Phasin domain-containing protein: minibinder variant notes

The target is a phasin domain-containing protein from Paraglaciecola agarilytica, and the binder is a 68-residue minibinder.

Target sequence: MQQLNSNQHTAPRTLNGYIEAQAEQVTLNMQFETAQERTHWIEQHHKEIVDAAFKRFSADASARLRTVLSSSNCSLRM

Starting binder sequence: MSDDDLEDEIKEIAKIAYEEIKELAEEAFRDIRENGAPDEAMRELIEVIQEVAEAFAEFVRRLRKKKS

Modelled complex:
């Protein structure tokens, strides 16, 4: 009786994955009477959620590039 | 009121993130050309660049969609 893998997002490398994760994270501590109310709240705050997701995506991308710099053998910077 | 103002705001947010990522990618390309890199590092650099380009396009599309 399993279901969809609703919480089993493969590490989201796309902005859409980050947006879904951000929406879930932001609403994690909120209580809604219905799923429709939750969806409406997410749509009302769409810009804020997308902005935060994009910032997180960008921070992760920057971290990946910094790892590339360490691997490209210029590691003696202090 | 105008959709142009919304588009400018979207471009501003994306531009700030894009410039930061662009600077890091350029530095990584330069390091690889000057010092060499493992194949995995070059592959990761290319993947990040591709994913950022797709994310940027999606970011713009998502913020423009809010007016439905």
């Amino acid at each position: 009786m399993q279901q969809l893998n609703s919480n089993q997002h493969t590490a989201p490398r796309t902005l859409n994955g980050y947006i879904e994760a951000q929406a879930e994270q932001v609403t994690l501590n909120m209580q809604f009477e219905t799923a429709q109310e939750r969806t409406h709240w997410i749509e009302q705050h769409h810009k804020e959620i997308v902005d935060a997701a994009f910032k997180r995506f960008s921070a992760d991308a920057s971290a990946r590039l910094r790892t590339v710099l360490s691997s490209s053998n210029c590691s003696l910077r202090m | 009121m105008s959709d142009d103002d919304l588009e400018d705001e979207i471009k501003e947010i994306a531009k700030i993130a894009y410039e930061e990522i662009k600077e890091l990618a350029e530095e990584a390309f330069r390091d690889i050309r000057e010092n060499g890199a493992p194949d995995e590092a070059m592959r990761e650099l290319i993947e990040v660049i591709q994913e950022v380009a797709e994310a940027f396009a999606e970011f713009v599309r998502r913020l423009r969609k809010k007016k439905s």

No laboratory measurements went into this page: the structures and the effects on binding are all computational predictions.

The first variant carried p.Leu6Arg, p.Val48Thr and p.Ala55Ser. In the starting binder, Leu6 on helix 1 had no steady contact. On helix 2, Val48 lay against the target's Ala61, Arg64 and Leu65, and Ala55 against its Phe57. Predicted affinity went down sharply, so the starting design remained the incumbent. The model could not place this variant reliably. Putting hydroxyl groups at two largely greasy contacts may have contributed.

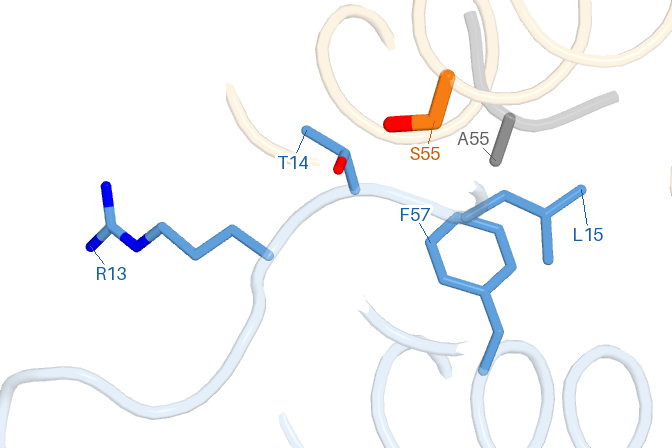
Close-up of p.Ala55Ser, with the old side chain in gray, the new one in orange and target residues Arg13, Thr14, Leu15 and Phe57 in blue. The close-ups each come from a single predicted structure, whose polar contacts are dashed; only those that persist from model to model count as bonds in the text.

The next variant combined p.Ile10Tyr, p.Lys22Leu and p.Ile32Leu, all on helix 1. Ile10 and Lys22 had no steady target contact, while Ile32 only brushed the target's Val68 and Ser72. Predicted binding was examined again, and the result was a large loss relative to the incumbent, which stayed in place. No trustworthy pose emerged, and the old contacts do not explain why.

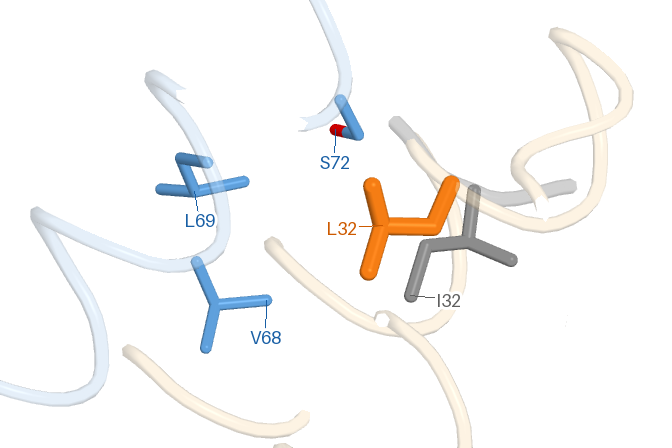
Close-up of p.Ile32Leu with target residues Val68, Leu69 and Ser72.

Another variant made the swaps p.Ile21Leu, p.Arg62Asp and p.Leu63Met. Ile21 on helix 1 sat against the target's Ser58. Arg62 on helix 2 hydrogen-bonded to its Asn16 and covered Ile19, while neighboring Leu63 had no steady contact. The triple mutation severely compromised predicted affinity, and the incumbent was kept. The pose was unreliable. Reversing the charge at position 62 is a plausible contributor.

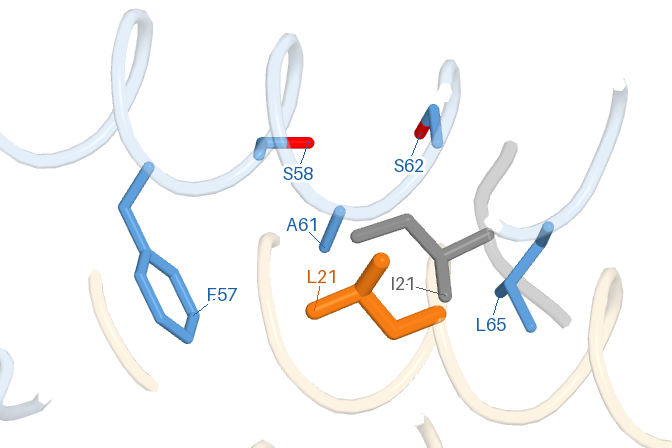
Close-up of p.Ile21Leu with target residues Phe57, Ser58, Ala61, Ser62 and Leu65.

Then came p.Leu24Ser, p.Glu27Gln and p.Ala41Asn. On helix 1, Leu24 covered the target's Ser62, Leu65 and Arg66, and Glu27 lay against its Leu69. Ala41 on helix 2 grazed Val68 and Ser71. In the predictions, this variant performed far worse than the incumbent, which was retained. Its placement was uncertain. Serine offers much less greasy surface than leucine, which may have hurt at position 24.

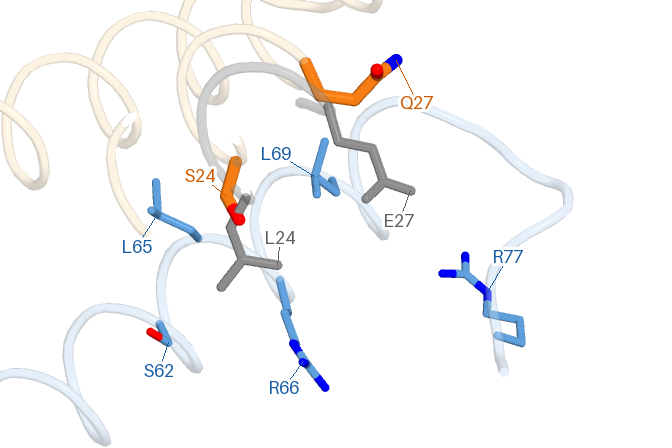
Close-up of p.Leu24Ser and p.Glu27Gln with target residues Ser62, Leu65, Arg66, Leu69 and Arg77.

Larger side chains were tried on helix 1 with p.Leu24Trp, p.Ala25Ile and p.Ala28Phe. Leu24 had the contacts just described, Ala25 grazed the target's Leu65, and Ala28 rested on its Leu69. With these swaps, the binder was predicted to grip the target far more loosely than the incumbent, which was unchanged. No dependable pose was found. The added bulk may have been hard to fit.

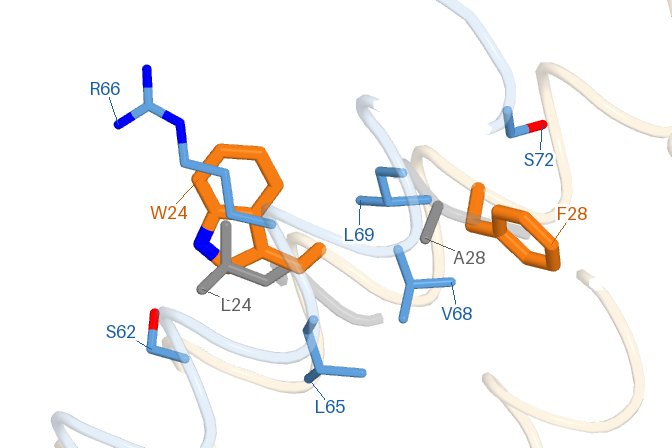
Close-up of p.Leu24Trp and p.Ala28Phe with target residues Ser62, Leu65, Arg66, Val68, Leu69 and Ser72.

The following variant held p.Ala28Lys, p.Gly36Ala and p.Phe56Tyr. Ala28 rested on the target's Leu69, Gly36 in the loop skimmed Ser72, and Phe56 on helix 2 lightly met Phe54. Predicted binding was badly impaired, and the incumbent stood. The model gave no reliable placement. A charged lysine facing greasy Leu69 is one possible reason.

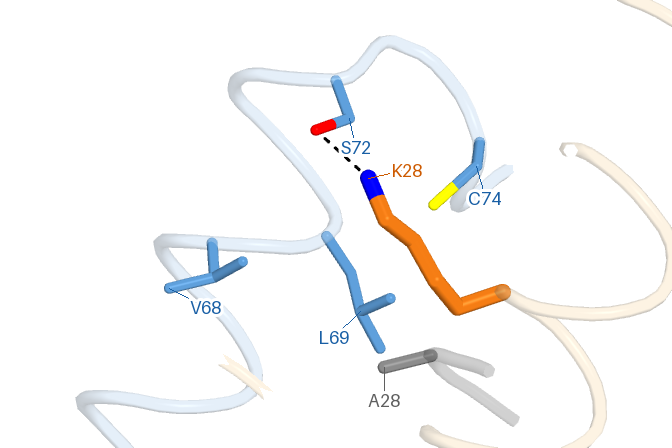
Close-up of p.Ala28Lys with target residues Val68, Leu69, Ser72 and Cys74.

Helix 1 was trimmed by p.Ala14Gly, p.Leu24Val and p.Glu27Val. Ala14 grazed the target's Phe54, Leu24 covered Ser62, Leu65 and Arg66, and Glu27 lay against Leu69. Predicted affinity fell a long way, so nothing was carried forward. Again the pose could not be trusted. All three new side chains are smaller, which may have left less surface to share with the target.

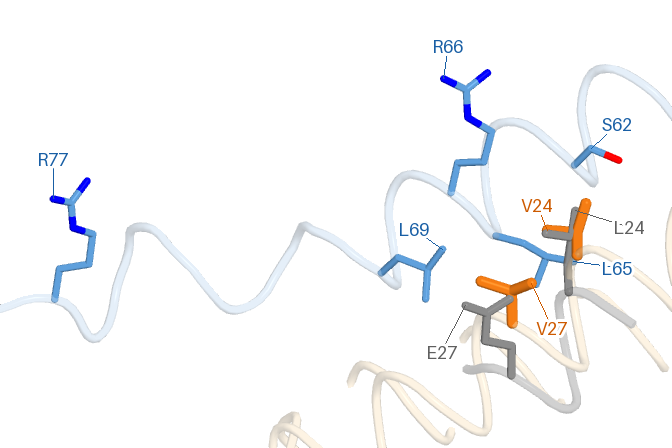
Close-up of p.Leu24Val and p.Glu27Val with target residues Ser62, Leu65, Arg66, Leu69 and Arg77.

The next triple was p.Leu24Pro, p.Asp31Ser and p.Ala55Pro. Besides the contacts of Leu24 and Ala55 already given, Asp31 near the end of helix 1 hydrogen-bonded to the target's Ser72. On predicted binding, the result was a large loss against the incumbent, which remained. The placement was not credible. Proline disfavors helix interiors, and this variant put one in each helix, a likely source of trouble.

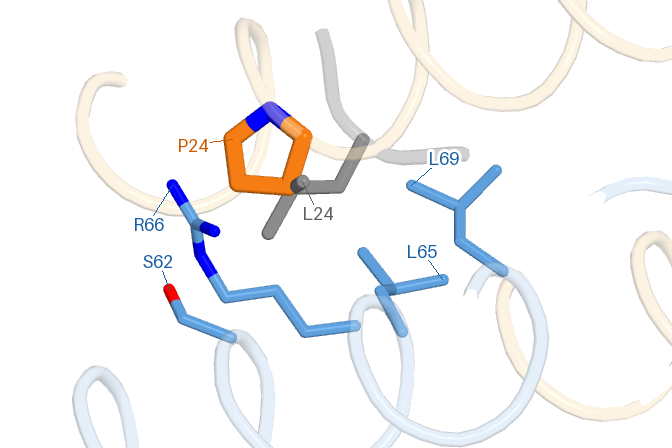
Close-up of p.Leu24Pro with target residues Ser62, Leu65, Arg66 and Leu69.

One variant joined p.Ala25Leu, p.Arg62Lys and p.Lys66Asp. Ala25 grazed the target's Leu65, Arg62 bonded to Asn16 and covered Ile19, and Lys66 near the binder's end skimmed His46. Together the mutations compromised predicted affinity, though less drastically than in the variants before, and the incumbent stayed. Leu25 now sat firmly on Leu65, and Lys62 kept both of arginine's contacts. Elsewhere, binder Ile13 gained Phe54, while Ile21 lost Ser58 and Val48 lost Ala61. Those losses may matter, but the contacts do not settle it.

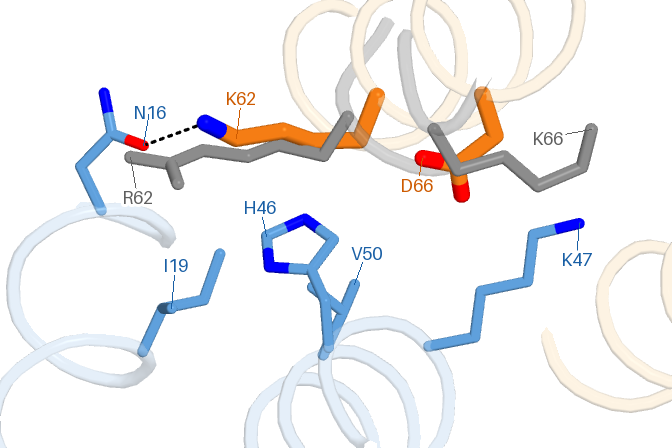
Close-up of p.Arg62Lys and p.Lys66Asp with target residues Asn16, Ile19, His46, Lys47 and Val50.

Three more helix 1 swaps followed: p.Glu9Phe, p.Ala17Ser and p.Asp31Glu. Glu9 had no steady contact, Ala17 sat on the target's Phe54, and Asp31 bonded to Ser72. The variant was predicted to perform worse than the incumbent, which was kept. Phe9 reached Asp51, and Ser17 held Phe54 while adding a hydrogen bond to Ser58. Glu31, however, lay on Leu69 and no longer bonded to Ser72. Losing that polar contact may have outweighed the gains.

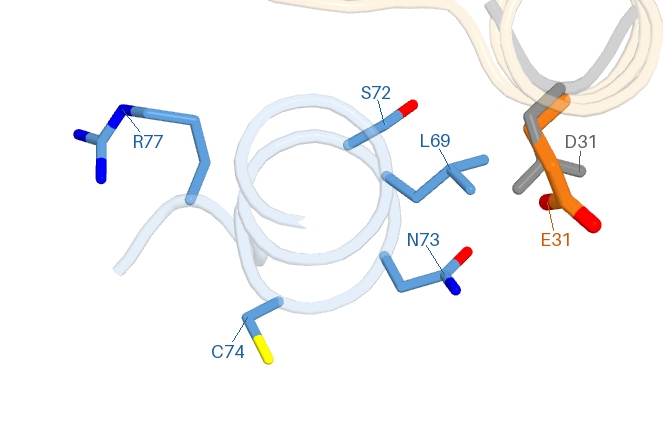
Close-up of p.Asp31Glu with target residues Leu69, Ser72, Asn73, Cys74 and Arg77.

Next were p.Leu24Glu, p.Ala37Gly and p.Leu63Val. Leu24 covered the target's Ser62, Leu65 and Arg66, Ala37 in the loop rested on Ser72, and Leu63 had no steady contact. With them, the binder was predicted to hold the target much more loosely than the incumbent, which was unchanged. No firm pose resulted. A charged glutamate is a poor replacement for leucine beside Leu65, which may be part of the story.

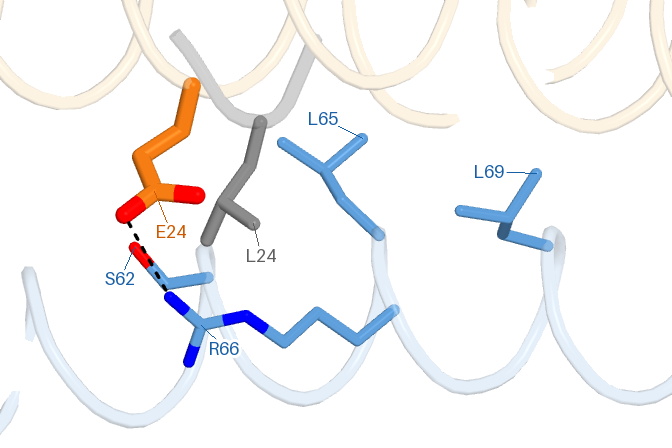
Close-up of p.Leu24Glu with target residues Ser62, Leu65, Arg66 and Leu69.

Another variant brought together p.Asp31Ser, p.Val52Ile and p.Arg62Asp. Asp31 bonded to the target's Ser72, Val52 on helix 2 sat on Phe57, and Arg62 met Asn16 and Ile19. Predicted binding was strongly impaired, and the incumbent held. The model again lacked a reliable pose. The charge reversal at position 62 is a reasonable suspect, but it was not tested alone.

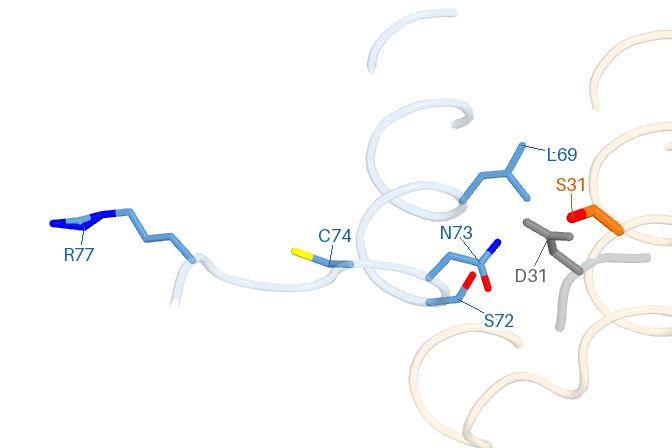
Close-up of p.Asp31Ser with target residues Leu69, Ser72, Asn73, Cys74 and Arg77.

Then p.Ala17Asn, p.Asp31Leu and p.Pro38Gln were made. Ala17 sat on the target's Phe54, Asp31 bonded to Ser72, and Pro38 in the loop skimmed Ser71. Predicted affinity dropped heavily, leaving the incumbent as it was. Placement was unreliable. Leucine's side chain cannot hydrogen-bond to Ser72, which may have cost something.

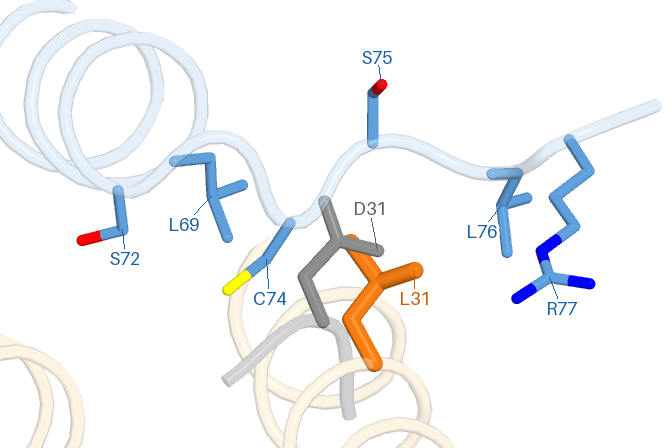
Close-up of p.Asp31Leu with target residues Leu69, Ser72, Cys74, Ser75, Leu76 and Arg77.

The variant after that carried p.Ile10Tyr, p.Ile13Thr and p.Asp31Ser, all on helix 1. Ile10 had no steady contact, Ile13 grazed the target's Asp51 and Phe54, and Asp31 bonded to Ser72. On predicted binding, the result was a gain over the incumbent, and all three swaps were carried forward. Tyr10 now covered Lys47, Glu48 and Asp51, Thr13 skimmed Asp51 and Lys55, and Ser31 kept the bond to Ser72. Binder Phe56 also settled on Phe54. Tyrosine's large, partly polar ring probably suits that mixed patch.

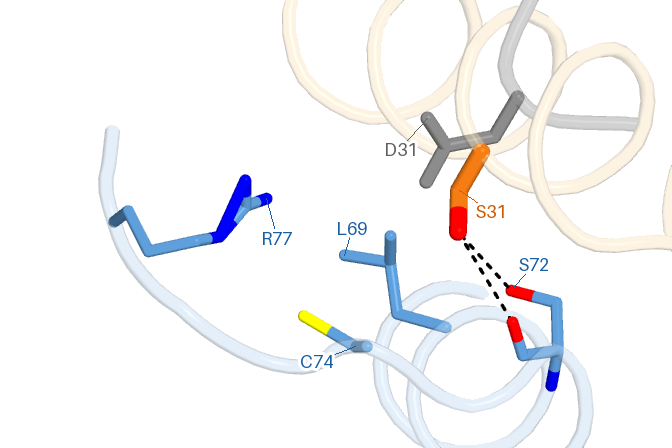
Close-up of p.Asp31Ser with target residues Leu69, Ser72, Cys74 and Arg77.

On this new incumbent, p.Lys11Leu, p.Ala28Val and p.Ala55Ser were combined. Lys11 had no steady contact, Ala28 now grazed the target's Leu65, Val68 and Leu69, and Ala55 sat on Phe57. The set greatly compromised predicted affinity, so none was kept. Val28 pressed on the same three residues, and Ser55 touched Thr14, Leu15 and Phe57 and bonded to Leu15's backbone. Tyr10 moved to His46 and Val50, leaving Glu48 and Asp51, and Glu27 lost Leu69. The local gains do not explain the large drop.

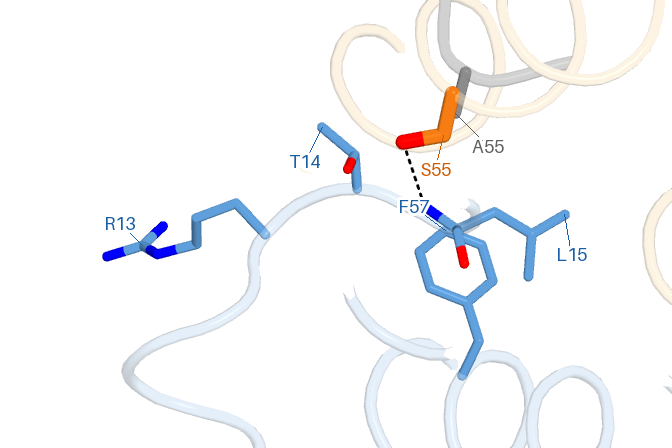
Close-up of p.Ala55Ser, the old binder laid onto the new pose, with target residues Arg13, Thr14, Leu15 and Phe57.

The next variant held p.Ala28Met, p.Ile32Gln and p.Phe59Lys. Ala28 grazed the target's Leu65, Val68 and Leu69, Ile32 skimmed Val68 and Ser72, and Phe59 on helix 2 covered Leu15, Val50 and Phe54. The predictions had it performing far worse than the incumbent, which stayed. No secure pose was found. Replacing an aromatic ring with a charged chain in that greasy pocket probably hurt.

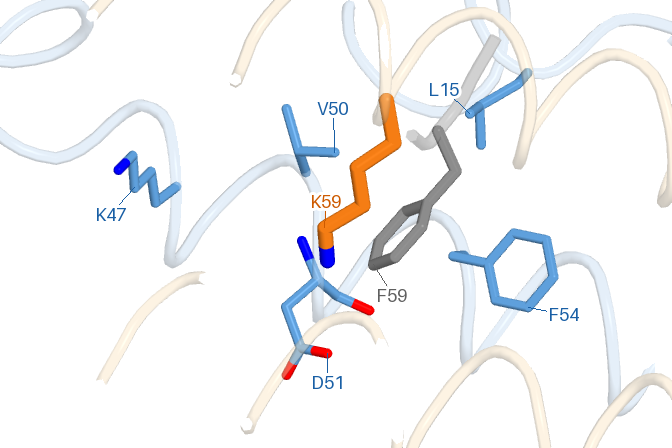
Close-up of p.Phe59Lys, the variant laid onto the earlier design's pose, with target residues Leu15, Lys47, Val50, Asp51 and Phe54.

Two isoleucines changed in p.Ile21Leu and p.Ile32Leu, alongside p.Lys67Leu. Ile21 sat on the target's Ser58, Ile32 skimmed Val68 and Ser72, and Lys67 had no steady contact. The binder was predicted to grip the target about as tightly as the incumbent, which was kept. Leu21 covered Ser58, Ala61 and Ser62, and Leu32 rested on Val68 and Ser72. Glu51 gained Arg13, but Ala37 lost Ser72 and Val48 lost Ala61. Leucine and isoleucine are equally greasy and similar in size, consistent with little net change.

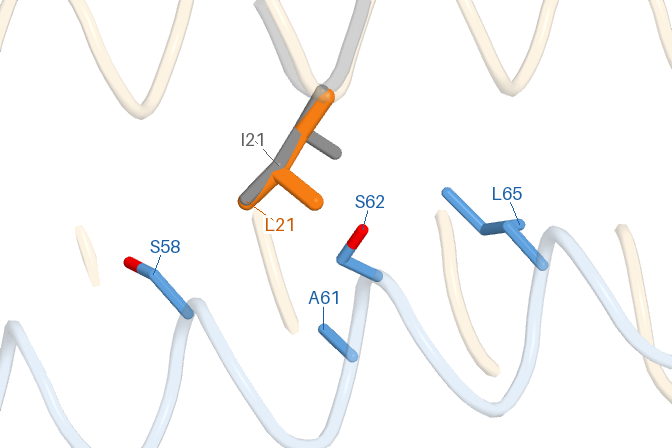
Close-up of p.Ile21Leu with target residues Ser58, Ala61, Ser62 and Leu65.

Last came p.Leu6Arg, p.Ala17Ile and p.Ala28Val on helix 1. Leu6 had no steady contact, Ala17 grazed the target's Phe54 and Ser58, and Ala28 skimmed Leu65, Val68 and Leu69. Predicted binding was improved, and the three swaps were carried forward. Arg6 formed a salt bridge with Glu48, Ile17 sat on Phe54, and Val28 pressed on its three neighbors. The backbones of Ser31 and Ile32 also bonded to Ser72. Opposite charges and extra greasy surface likely helped, though the shares cannot be separated.

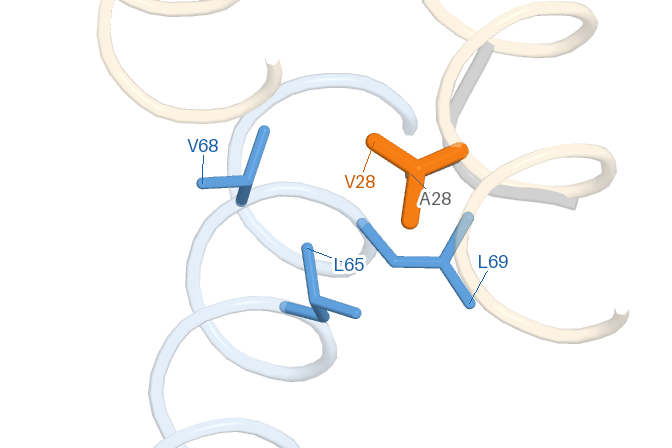
Close-up of p.Ala28Val with target residues Leu65, Val68 and Leu69.

That variant is the best design overall, predicted to bind far better than the starting binder. It carries p.Leu6Arg, p.Ile10Tyr, p.Ile13Thr, p.Ala17Ile, p.Ala28Val and p.Asp31Ser.

Best binder sequence: MSDDDREDEYKETAKIIYEEIKELAEEVFRSIRENGAPDEAMRELIEVIQEVAEAFAEFVRRLRKKKS

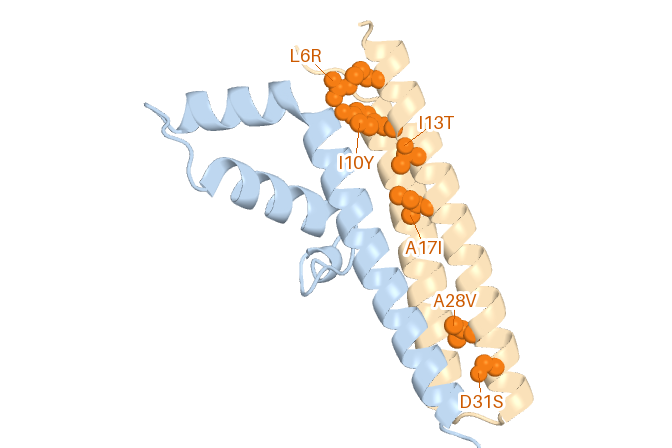
The whole final complex, with the target in pale blue, the binder in pale orange and the side chains that differ from the start as orange spheres.

For this target, the predictions favor a greasy stripe on binder helix 1: Ile17 on Phe54, Leu24 on Leu65, and Val28 across Leu65, Val68 and Leu69. Leu24 looks hard to replace, since serine, tryptophan, valine, proline and glutamate all came with large losses, though always in company. Position 28 went badly with phenylalanine, lysine and methionine, and valine succeeded only in one of two combinations. At position 21, leucine was tolerated once.

On helix 2, they favor keeping Val48, Val52 and a small Ala55 against Ala61, Leu65 and Phe57, and aromatic Phe59 on Val50 and Phe54. Around the rim, charge and polarity matter more: Arg6 and Glu7 pair with Glu48 and Lys47, Tyr10 covers the patch between them, Glu44 and Glu51 pair with Arg64, and a basic residue at 62 meets Asn16. Near Ser72, a short polar side chain at 31 is preferred, although serine there also appeared in two failed combinations. The things to avoid are proline within the helices, charge on the greasy stripe and acid at position 62. Since the swaps came in groups, these remain leanings, not rules.